User: My target is a KfrA N-terminal DNA-binding domain-containing protein from Sphingomonas: MMTEQITTVERAFELARSGACSSVNDLRQRLRREGYDAVHLHLHGASINKQLVDLMHAAKGSSGAE

The starting design is an antibody Fv: VH: QVQLVQSGAEVVKPGASVKVSCKASGYTITSYSTHWVRQAPGQGLEWIGSILAKIGLINYAQKFQGRATLTVDTSISTAYMELSRLRSDDTAVYYCTRFDYYQGRPFDVWGKGTTVTVSS VL: DIVMTQTPLSLSVTPGQPASISCKSSQSYVNEKGNTLLSWYLQKPGQSPQSLIYKVSNRYSGVPDRFSGSGSGTDFTLKISRVEAEDVGVYYCGQASNYIMTFGSGTKVEIK

Backbone model:
Amino acid sequence: MMTEQITTVERAFELARSGACSSVNDLRQRLRREGYDAVHLHLHGASINKQLVDLMHAAKGSSGAE
Amino acid sequence: QVQLVQSGAEVVKPGASVKVSCKASGYTITSYSTHWVRQAPGQGLEWIGSILAKIGLINYAQKFQGRATLTVDTSISTAYMELSRLRSDDTAVYYCTRFDYYQGRPFDVWGKGTTVTVSS
Amino acid sequence: DIVMTQTPLSLSVTPGQPASISCKSSQSYVNEKGNTLLSWYLQKPGQSPQSLIYKVSNRYSGVPDRFSGSGSGTDFTLKISRVEAEDVGVYYCGQASNYIMTFGSGTKVEIK
Repeated sequence: MMTEQITTVERAFELARSGACSSVNDLRQRLRREGYDAVHLHLHGASINKQLVDLMHAAKGSSGAE
Repeated sequence: QVQLVQSGAEVVKPGASVKVSCKASGYTITSYSTHWVRQAPGQGLEWIGSILAKIGLINYAQKFQGRATLTVDTSISTAYMELSRLRSDDTAVYYCTRFDYYQGRPFDVWGKGTTVTVSS
Repeated sequence: DIVMTQTPLSLSVTPGQPASISCKSSQSYVNEKGNTLLSWYLQKPGQSPQSLIYKVSNRYSGVPDRFSGSGSGTDFTLKISRVEAEDVGVYYCGQASNYIMTFGSGTKVEIK
């Protein structure tokens, strides 16, 4: 069985849930450092950005202080 | 054998909601995004939205934003599409299908469709 | 906001003759592997849609080789080299971008 590469969107959701990123721009910079290309293209759209923001907010809420 | 088995036909009143199910067998539902497509009588295919349960990513066509709700219960390998505040022009056949986006093979398997009739 | 424009809207073909359907997108998109996710579907009368072509030119298993897809960027074509009676139905193109599918309006193919 071949292991599939994790997509930019999949990695973005992992990072947002981890609590390691404080903004979508921070998350995009992190993705670029991890070697993902064309991050803005793959994360384009108000729906994706809102979901990422909501995940980052939830991660801060469950870990306590903002 | 890969299959998508959909729930039976529904007749509902305007203003109500309907929830259509789509049970996946023969594959891991979290490995594919599940897509919902409808077709009103005599009309073309209309994409409603998609859900990738693996990560919780959900997309809706703008027309359905705020009315459609997509969910997946991974414990029973079943996707759901709920459409609220129904109108007569929501009368259509509703299909579920799957997509391995990364491999670039969309909609290789389709459900048989669920007819939803909104009686005015 | 991708818009798919499909032409012609209907097509009457003599059996055994070629047919060609055009699909134009308002903007190009490639996935992370560099693939254009342009696909073609056929809905025969009274049936669910069935998939014909993915990634511009690749046939799904069981699709006869008289169906071929081509194109790049924003311009795509489905060709049927010799139309048969079983090919009657409505053909749709679709372009996927980031887990979103956008369909063309359809082309009805009839036998004359």

How does it sit on the target?

Reply: The predictions cannot place it reliably. All the structures and binding changes here are computed from modelled interfaces, not measured. Residues are numbered sequentially along VH, VL and the target, not by an antibody scheme.

User: What does VH Leu57Tyr do?

Reply: This CDR-H2 leucine has no assignable contacts while the pose is uncertain. Computed binding goes up, and the mutant becomes the running best. Tyr57 lies against target Val9, Phe13, Ile48 and Gln51. Its broad aromatic ring probably suits this largely hydrophobic patch formed by helical residues.

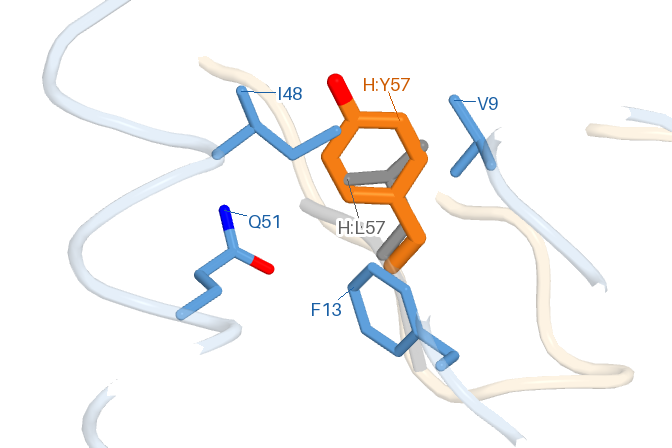
VH Leu57Tyr, with the old side chain in gray, the new one in orange, and target Val9, Phe13, Ile48 and Gln51 in blue. Each close-up shows one of several predicted models, with close polar atoms joined by dashes; a bond that most other predictions lack is treated as absent in the text.

User: And VL Glu32Ser?

Reply: Glu32, in CDR-L1, touches target Thr7 and His42 and hydrogen-bonds to the backbone and side chain of Thr8. The mutation is predicted to be harmful and is dropped. The pose becomes uncertain, perhaps because serine is too short to make those bonds.

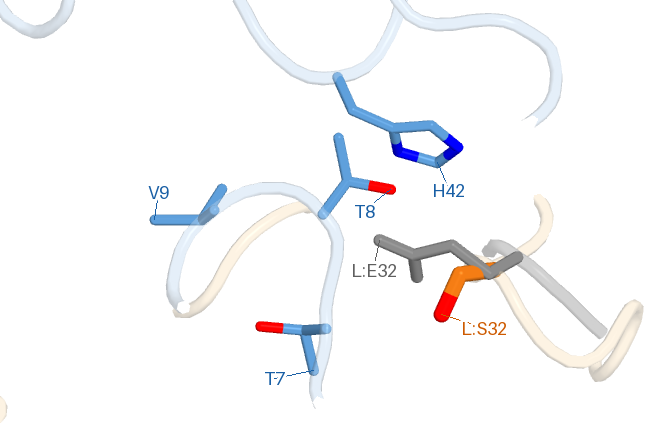
VL Glu32Ser beside target Thr7, Thr8, Val9 and His42.

User: What about VH Tyr57Arg?

Reply: Tyr57 covers target Val9, Phe13, Ile48 and Gln51. Computed binding goes down sharply, so tyrosine stays. No dependable pose emerges, and a flexible, charged side chain is probably a poor match for that nonpolar surface.

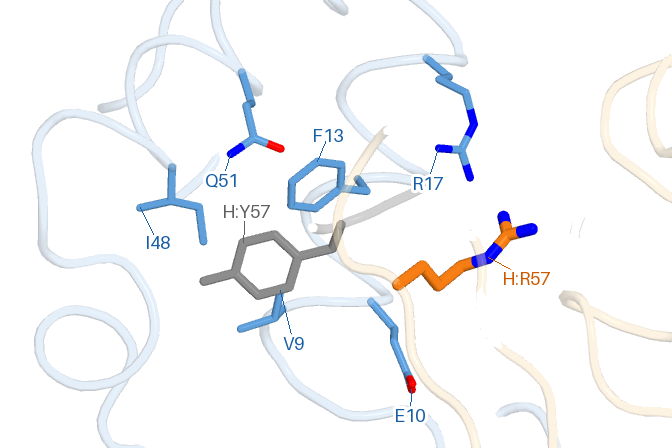
VH Tyr57Arg with target Val9, Glu10, Phe13, Arg17, Ile48 and Gln51.

User: How does VH Gln103Met fare?

Reply: Gln103, in CDR-H3, has no persistent contact with the target. The mutation is predicted to be harmless, with no real gain, so the running best stands. Methionine finds no lasting partner either, which may be why little changes.

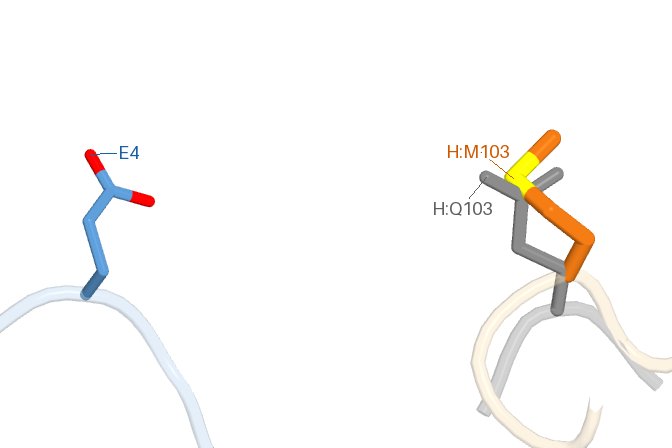
VH Gln103Met near target Glu4.

User: And VH Tyr57Ile?

Reply: This replaces the ring on the patch around target Phe13. The mutant is predicted to bind more weakly and is set aside. Its placement is unclear, but hydrophobicity alone seems insufficient: the smaller, branched isoleucine may not span the patch.

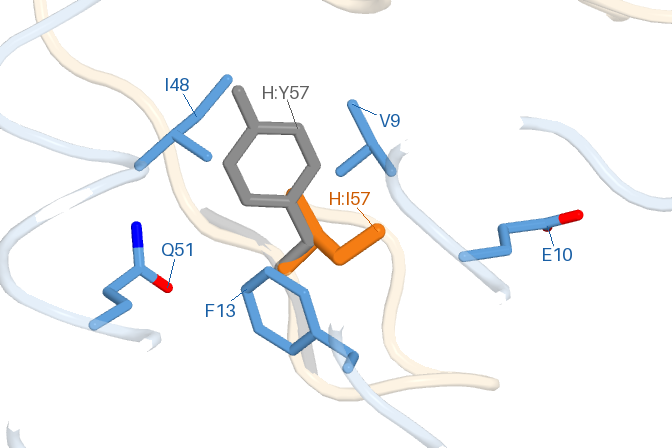
VH Tyr57Ile with target Val9, Glu10, Phe13, Ile48 and Gln51.

User: What happens with VH Ile55Val and VH Tyr102Arg together?

Reply: Ile55, in CDR-H2, touches target Val9, Glu10 and Phe13, and its backbone hydrogen-bonds to Arg17. Tyr102, in CDR-H3, rests on target Gln5 and Thr7 and bonds to the Gln5 backbone. Computed binding goes up, and both mutations join the running best.

Val55 keeps all of isoleucine's contacts except Val9. Arg102 forms a salt bridge with target Glu10, which VH Tyr101 now also touches and hydrogen-bonds. Meanwhile, VL Tyr29 leaves target Leu41, and both it and VL Asn98 lose bonds to target His42. The network around Glu10 plausibly outweighs these losses, though neither mutation can be credited alone.

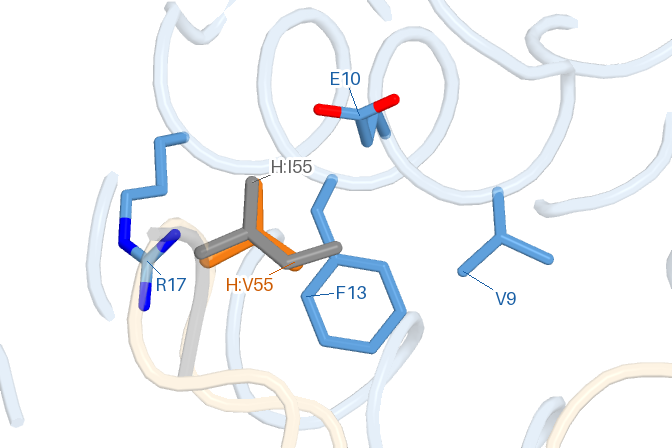
VH Ile55Val beside target Val9, Glu10, Phe13 and Arg17.

User: And VL Tyr29Leu with VL Tyr99Gly?

Reply: Tyr29, in CDR-L1, only grazes target His42. Tyr99, in CDR-L3, hydrogen-bonds to target Thr7 and leans on Val9. The pair is predicted to be very harmful and is discarded. Neither replacement holds a contact, and VL Glu32 loses its contact with target Thr7 and its bonds to Thr8. The tyrosines may support this whole part of the interface, but their shares cannot be separated.

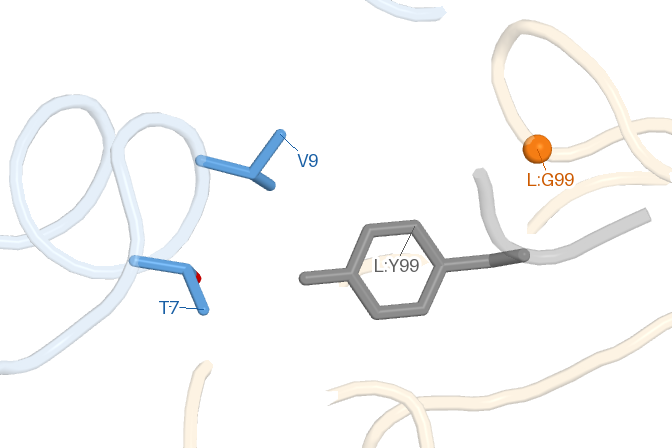
VL Tyr99Gly beside target Thr7 and Val9.

User: What about VH Tyr57Leu plus VH Tyr101Glu?

Reply: Tyr57 spans its hydrophobic patch, while Tyr101, in CDR-H3, touches target Thr7 and Glu10 and hydrogen-bonds to the latter. Computed binding goes down, so both tyrosines remain. Leu57 reaches only target Val9 and Phe13, and Glu101 disengages, possibly repelled by Glu10. VH Leu52 gains contact with target Glu10 and VL Asn98 bonds to the target His42 backbone, apparently without making up the difference.

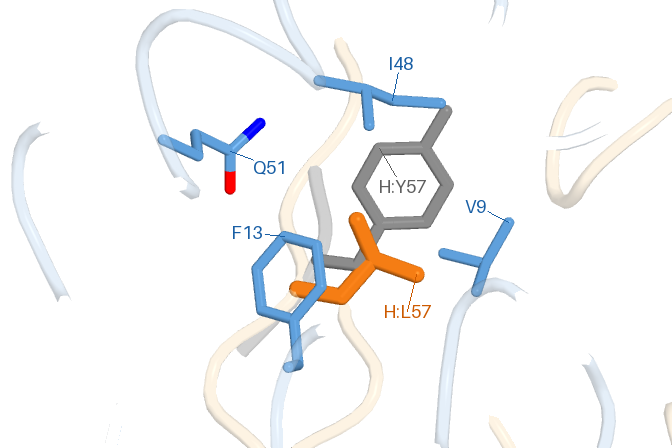
VH Tyr57Leu with target Val9, Phe13, Ile48 and Gln51.

User: How do VH Val55Asp and VH Ile58Gln do together?

Reply: Val55 sits against target Glu10 and Phe13. The backbones of these two CDR-H2 residues hydrogen-bond to target Arg17 and Gln51, respectively. The mutant is predicted to bind far more weakly and is not kept. It has no reliable pose. Aspartate beside the acidic Glu10 could be unfavorable, though the glutamine may also contribute.

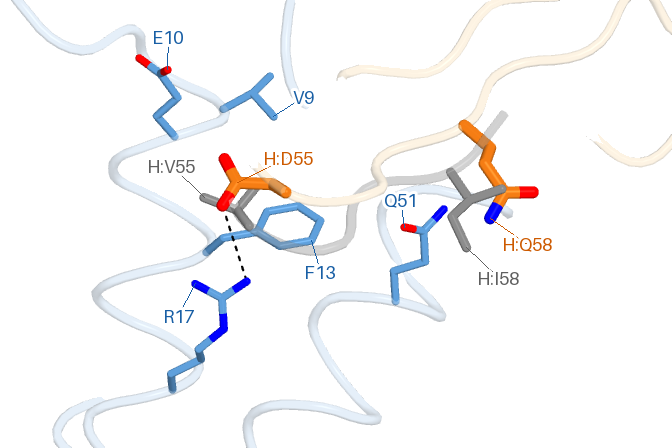
VH Val55Asp and Ile58Gln with target Val9, Glu10, Phe13, Arg17 and Gln51.

User: And VH Val55Ala with VL Lys33Arg?

Reply: Val55 meets target Glu10, Phe13 and Arg17, whereas Lys33, in CDR-L1, has no stable target partner. Computed binding goes down steeply, leaving the running best unchanged. Ala55 retains Phe13 and Arg17 but loses Glu10, and Arg33 bonds to the target Gln5 backbone. VH Lys54 also loses its salt bridge to target Glu10, and VL Glu32 its packing against target Thr8. Alanine may be too small, or arginine may shift the fit.

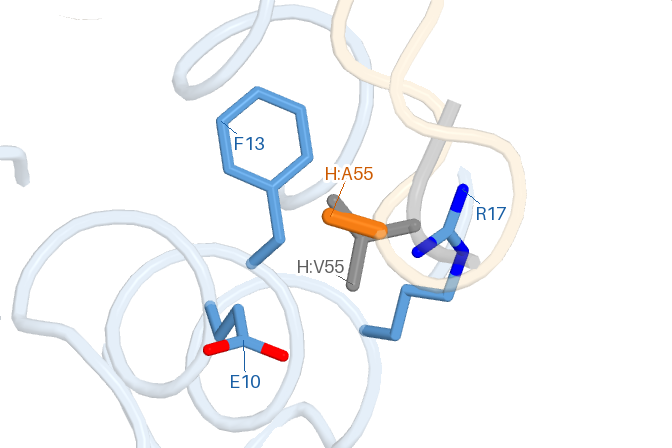
VH Val55Ala beside target Glu10, Phe13 and Arg17.

User: What does VH Lys54Arg do?

Reply: Lys54, in CDR-H2, forms a salt bridge with target Glu10. The mutation is predicted to be helpful and enters the running best. Arg54 pairs with both target Glu10 and Glu14, probably because its wide guanidinium group can bridge acids one helical turn apart.

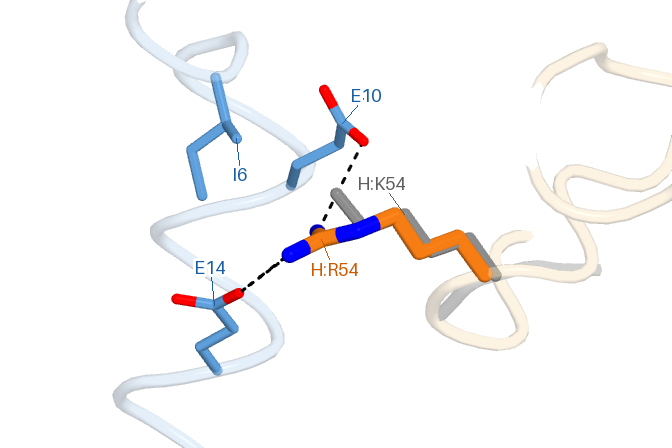
VH Lys54Arg with target Ile6, Glu10 and Glu14.

User: And VH Tyr57His?

Reply: Tyrosine still contacts target Val9, Phe13, Ile48 and Gln51. Computed binding goes down, and the mutation is dropped. Histidine keeps the first three contacts but misses Gln51, suggesting that a smaller, more polar ring covers the patch less well.

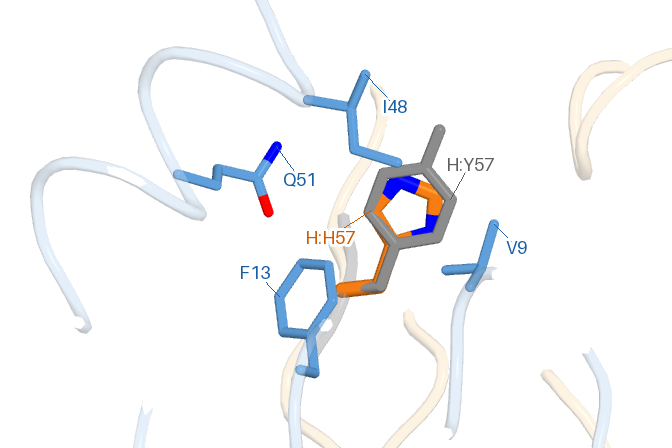
VH Tyr57His with target Val9, Phe13, Ile48 and Gln51.

User: How about VH Tyr101Trp?

Reply: Tyr101 lies against target Thr7 and Glu10, hydrogen-bonding to Glu10. The mutant is predicted to bind more weakly, so tyrosine stays. Tryptophan touches both residues but lacks the bond, which suggests that the tyrosine hydroxyl matters.

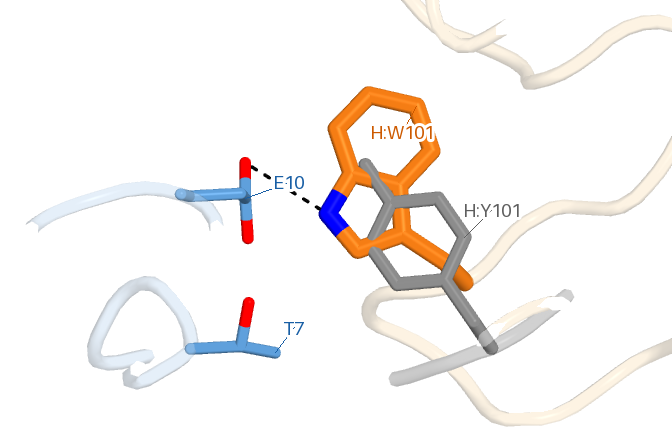
VH Tyr101Trp beside target Thr7 and Glu10.

User: What about VH Pro106Gly with VL Ala96Glu?

Reply: Neither Pro106, in CDR-H3, nor Ala96, in CDR-L3, consistently touches the target. Computed binding goes up, and both mutations are carried forward. The new residues make no lasting target contact either, although VL Asn98 regains its bond to the target His42 backbone. The loops may settle differently, but the contacts do not establish the cause.

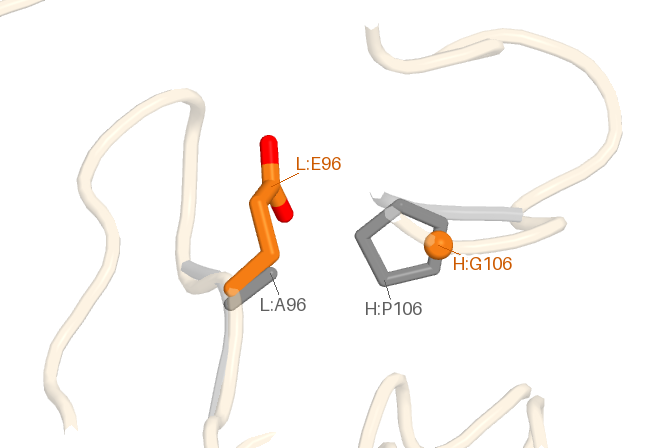
VH Pro106Gly and VL Ala96Glu, with no target residue close enough to be drawn.

User: And VH Tyr101Thr?

Reply: Tyr101 still touches target Thr7 and Glu10 and bonds to Glu10. The mutation is predicted to be harmful and is left out. Threonine loses these contacts, although VH Leu52 now meets target Glu10. A hydroxyl apparently needs tyrosine's reach to be useful here.

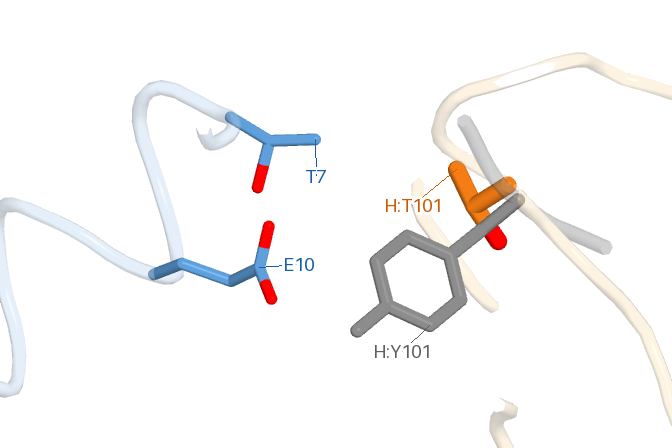
VH Tyr101Thr beside target Thr7 and Glu10.

User: What does VH Tyr57Arg do in the current running best?

Reply: Tyr57 continues to cover target Val9, Phe13, Ile48 and Gln51. Computed binding goes down greatly, so the running best holds. The Fv adopts a different pose, with Arg57 bonding to the target Gln5 backbone and forming a salt bridge with Glu10. These polar contacts probably cannot replace the ring's fit on the hydrophobic patch.

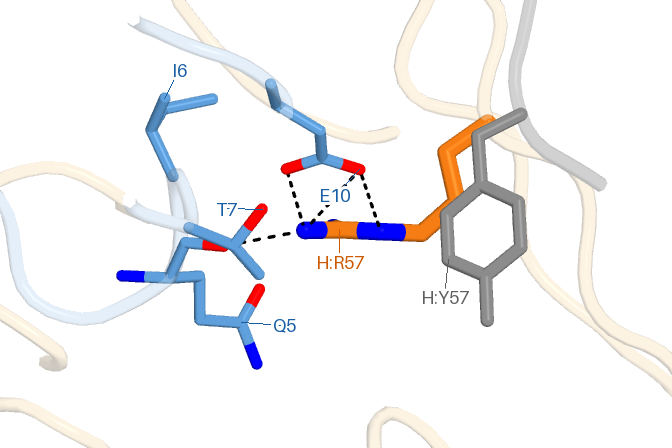
VH Tyr57Arg, with the old binder laid onto the new pose, beside target Gln5, Ile6, Thr7 and Glu10.

User: Which design is best overall?

Reply: It carries VH Lys54Arg, Ile55Val, Leu57Tyr, Tyr102Arg and Pro106Gly, plus VL Ala96Glu. It is predicted to bind far more tightly than the start, with a confidently modelled interface.

Its sequence is: VH: QVQLVQSGAEVVKPGASVKVSCKASGYTITSYSTHWVRQAPGQGLEWIGSILARVGYINYAQKFQGRATLTVDTSISTAYMELSRLRSDDTAVYYCTRFDYRQGRGFDVWGKGTTVTVSS VL: DIVMTQTPLSLSVTPGQPASISCKSSQSYVNEKGNTLLSWYLQKPGQSPQSLIYKVSNRYSGVPDRFSGSGSGTDFTLKISRVEAEDVGVYYCGQESNYIMTFGSGTKVEIK

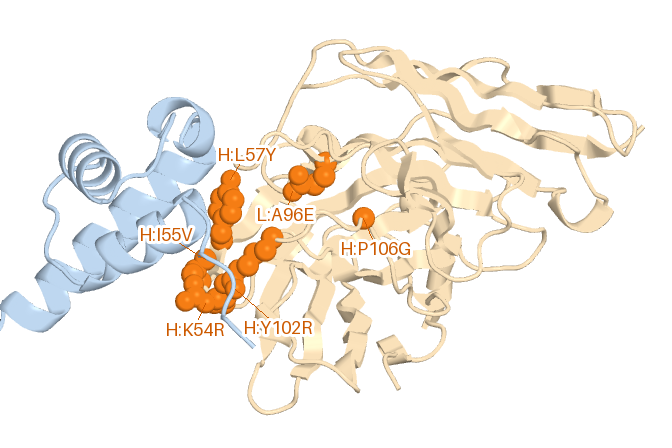
The whole final complex, with the target in pale blue, the binder in pale orange and side chains that differ from the start as orange spheres.

User: What does this target want from a binder?

Reply: The predictions favor tyrosine at VH 57, spanning target Val9, Phe13, Ile48 and Gln51, beside a branched hydrophobic residue such as valine at VH 55. The backbones of VH 55 and 58 bond to target Arg17 and Gln51. For the target's acids, they favor VH Arg54 bridging Glu10 and Glu14, with VH Tyr101 and Arg102 also converging on Glu10.

Around this core, VL Glu32, Tyr99 and Asn98 hydrogen-bond to target Thr8, Thr7 and His42, respectively, while VL Lys33 and VH Gln103 engage target Glu4 in the best design.

The predictions argue against smaller or charged residues at VH 57, losing the Glu10 hydrogen bond at VH 101, and shortening VL Glu32. Less certainly, because these mutations come in pairs, they disfavor alanine or aspartate at VH 55 and removing the tyrosines at VL 29 and 99.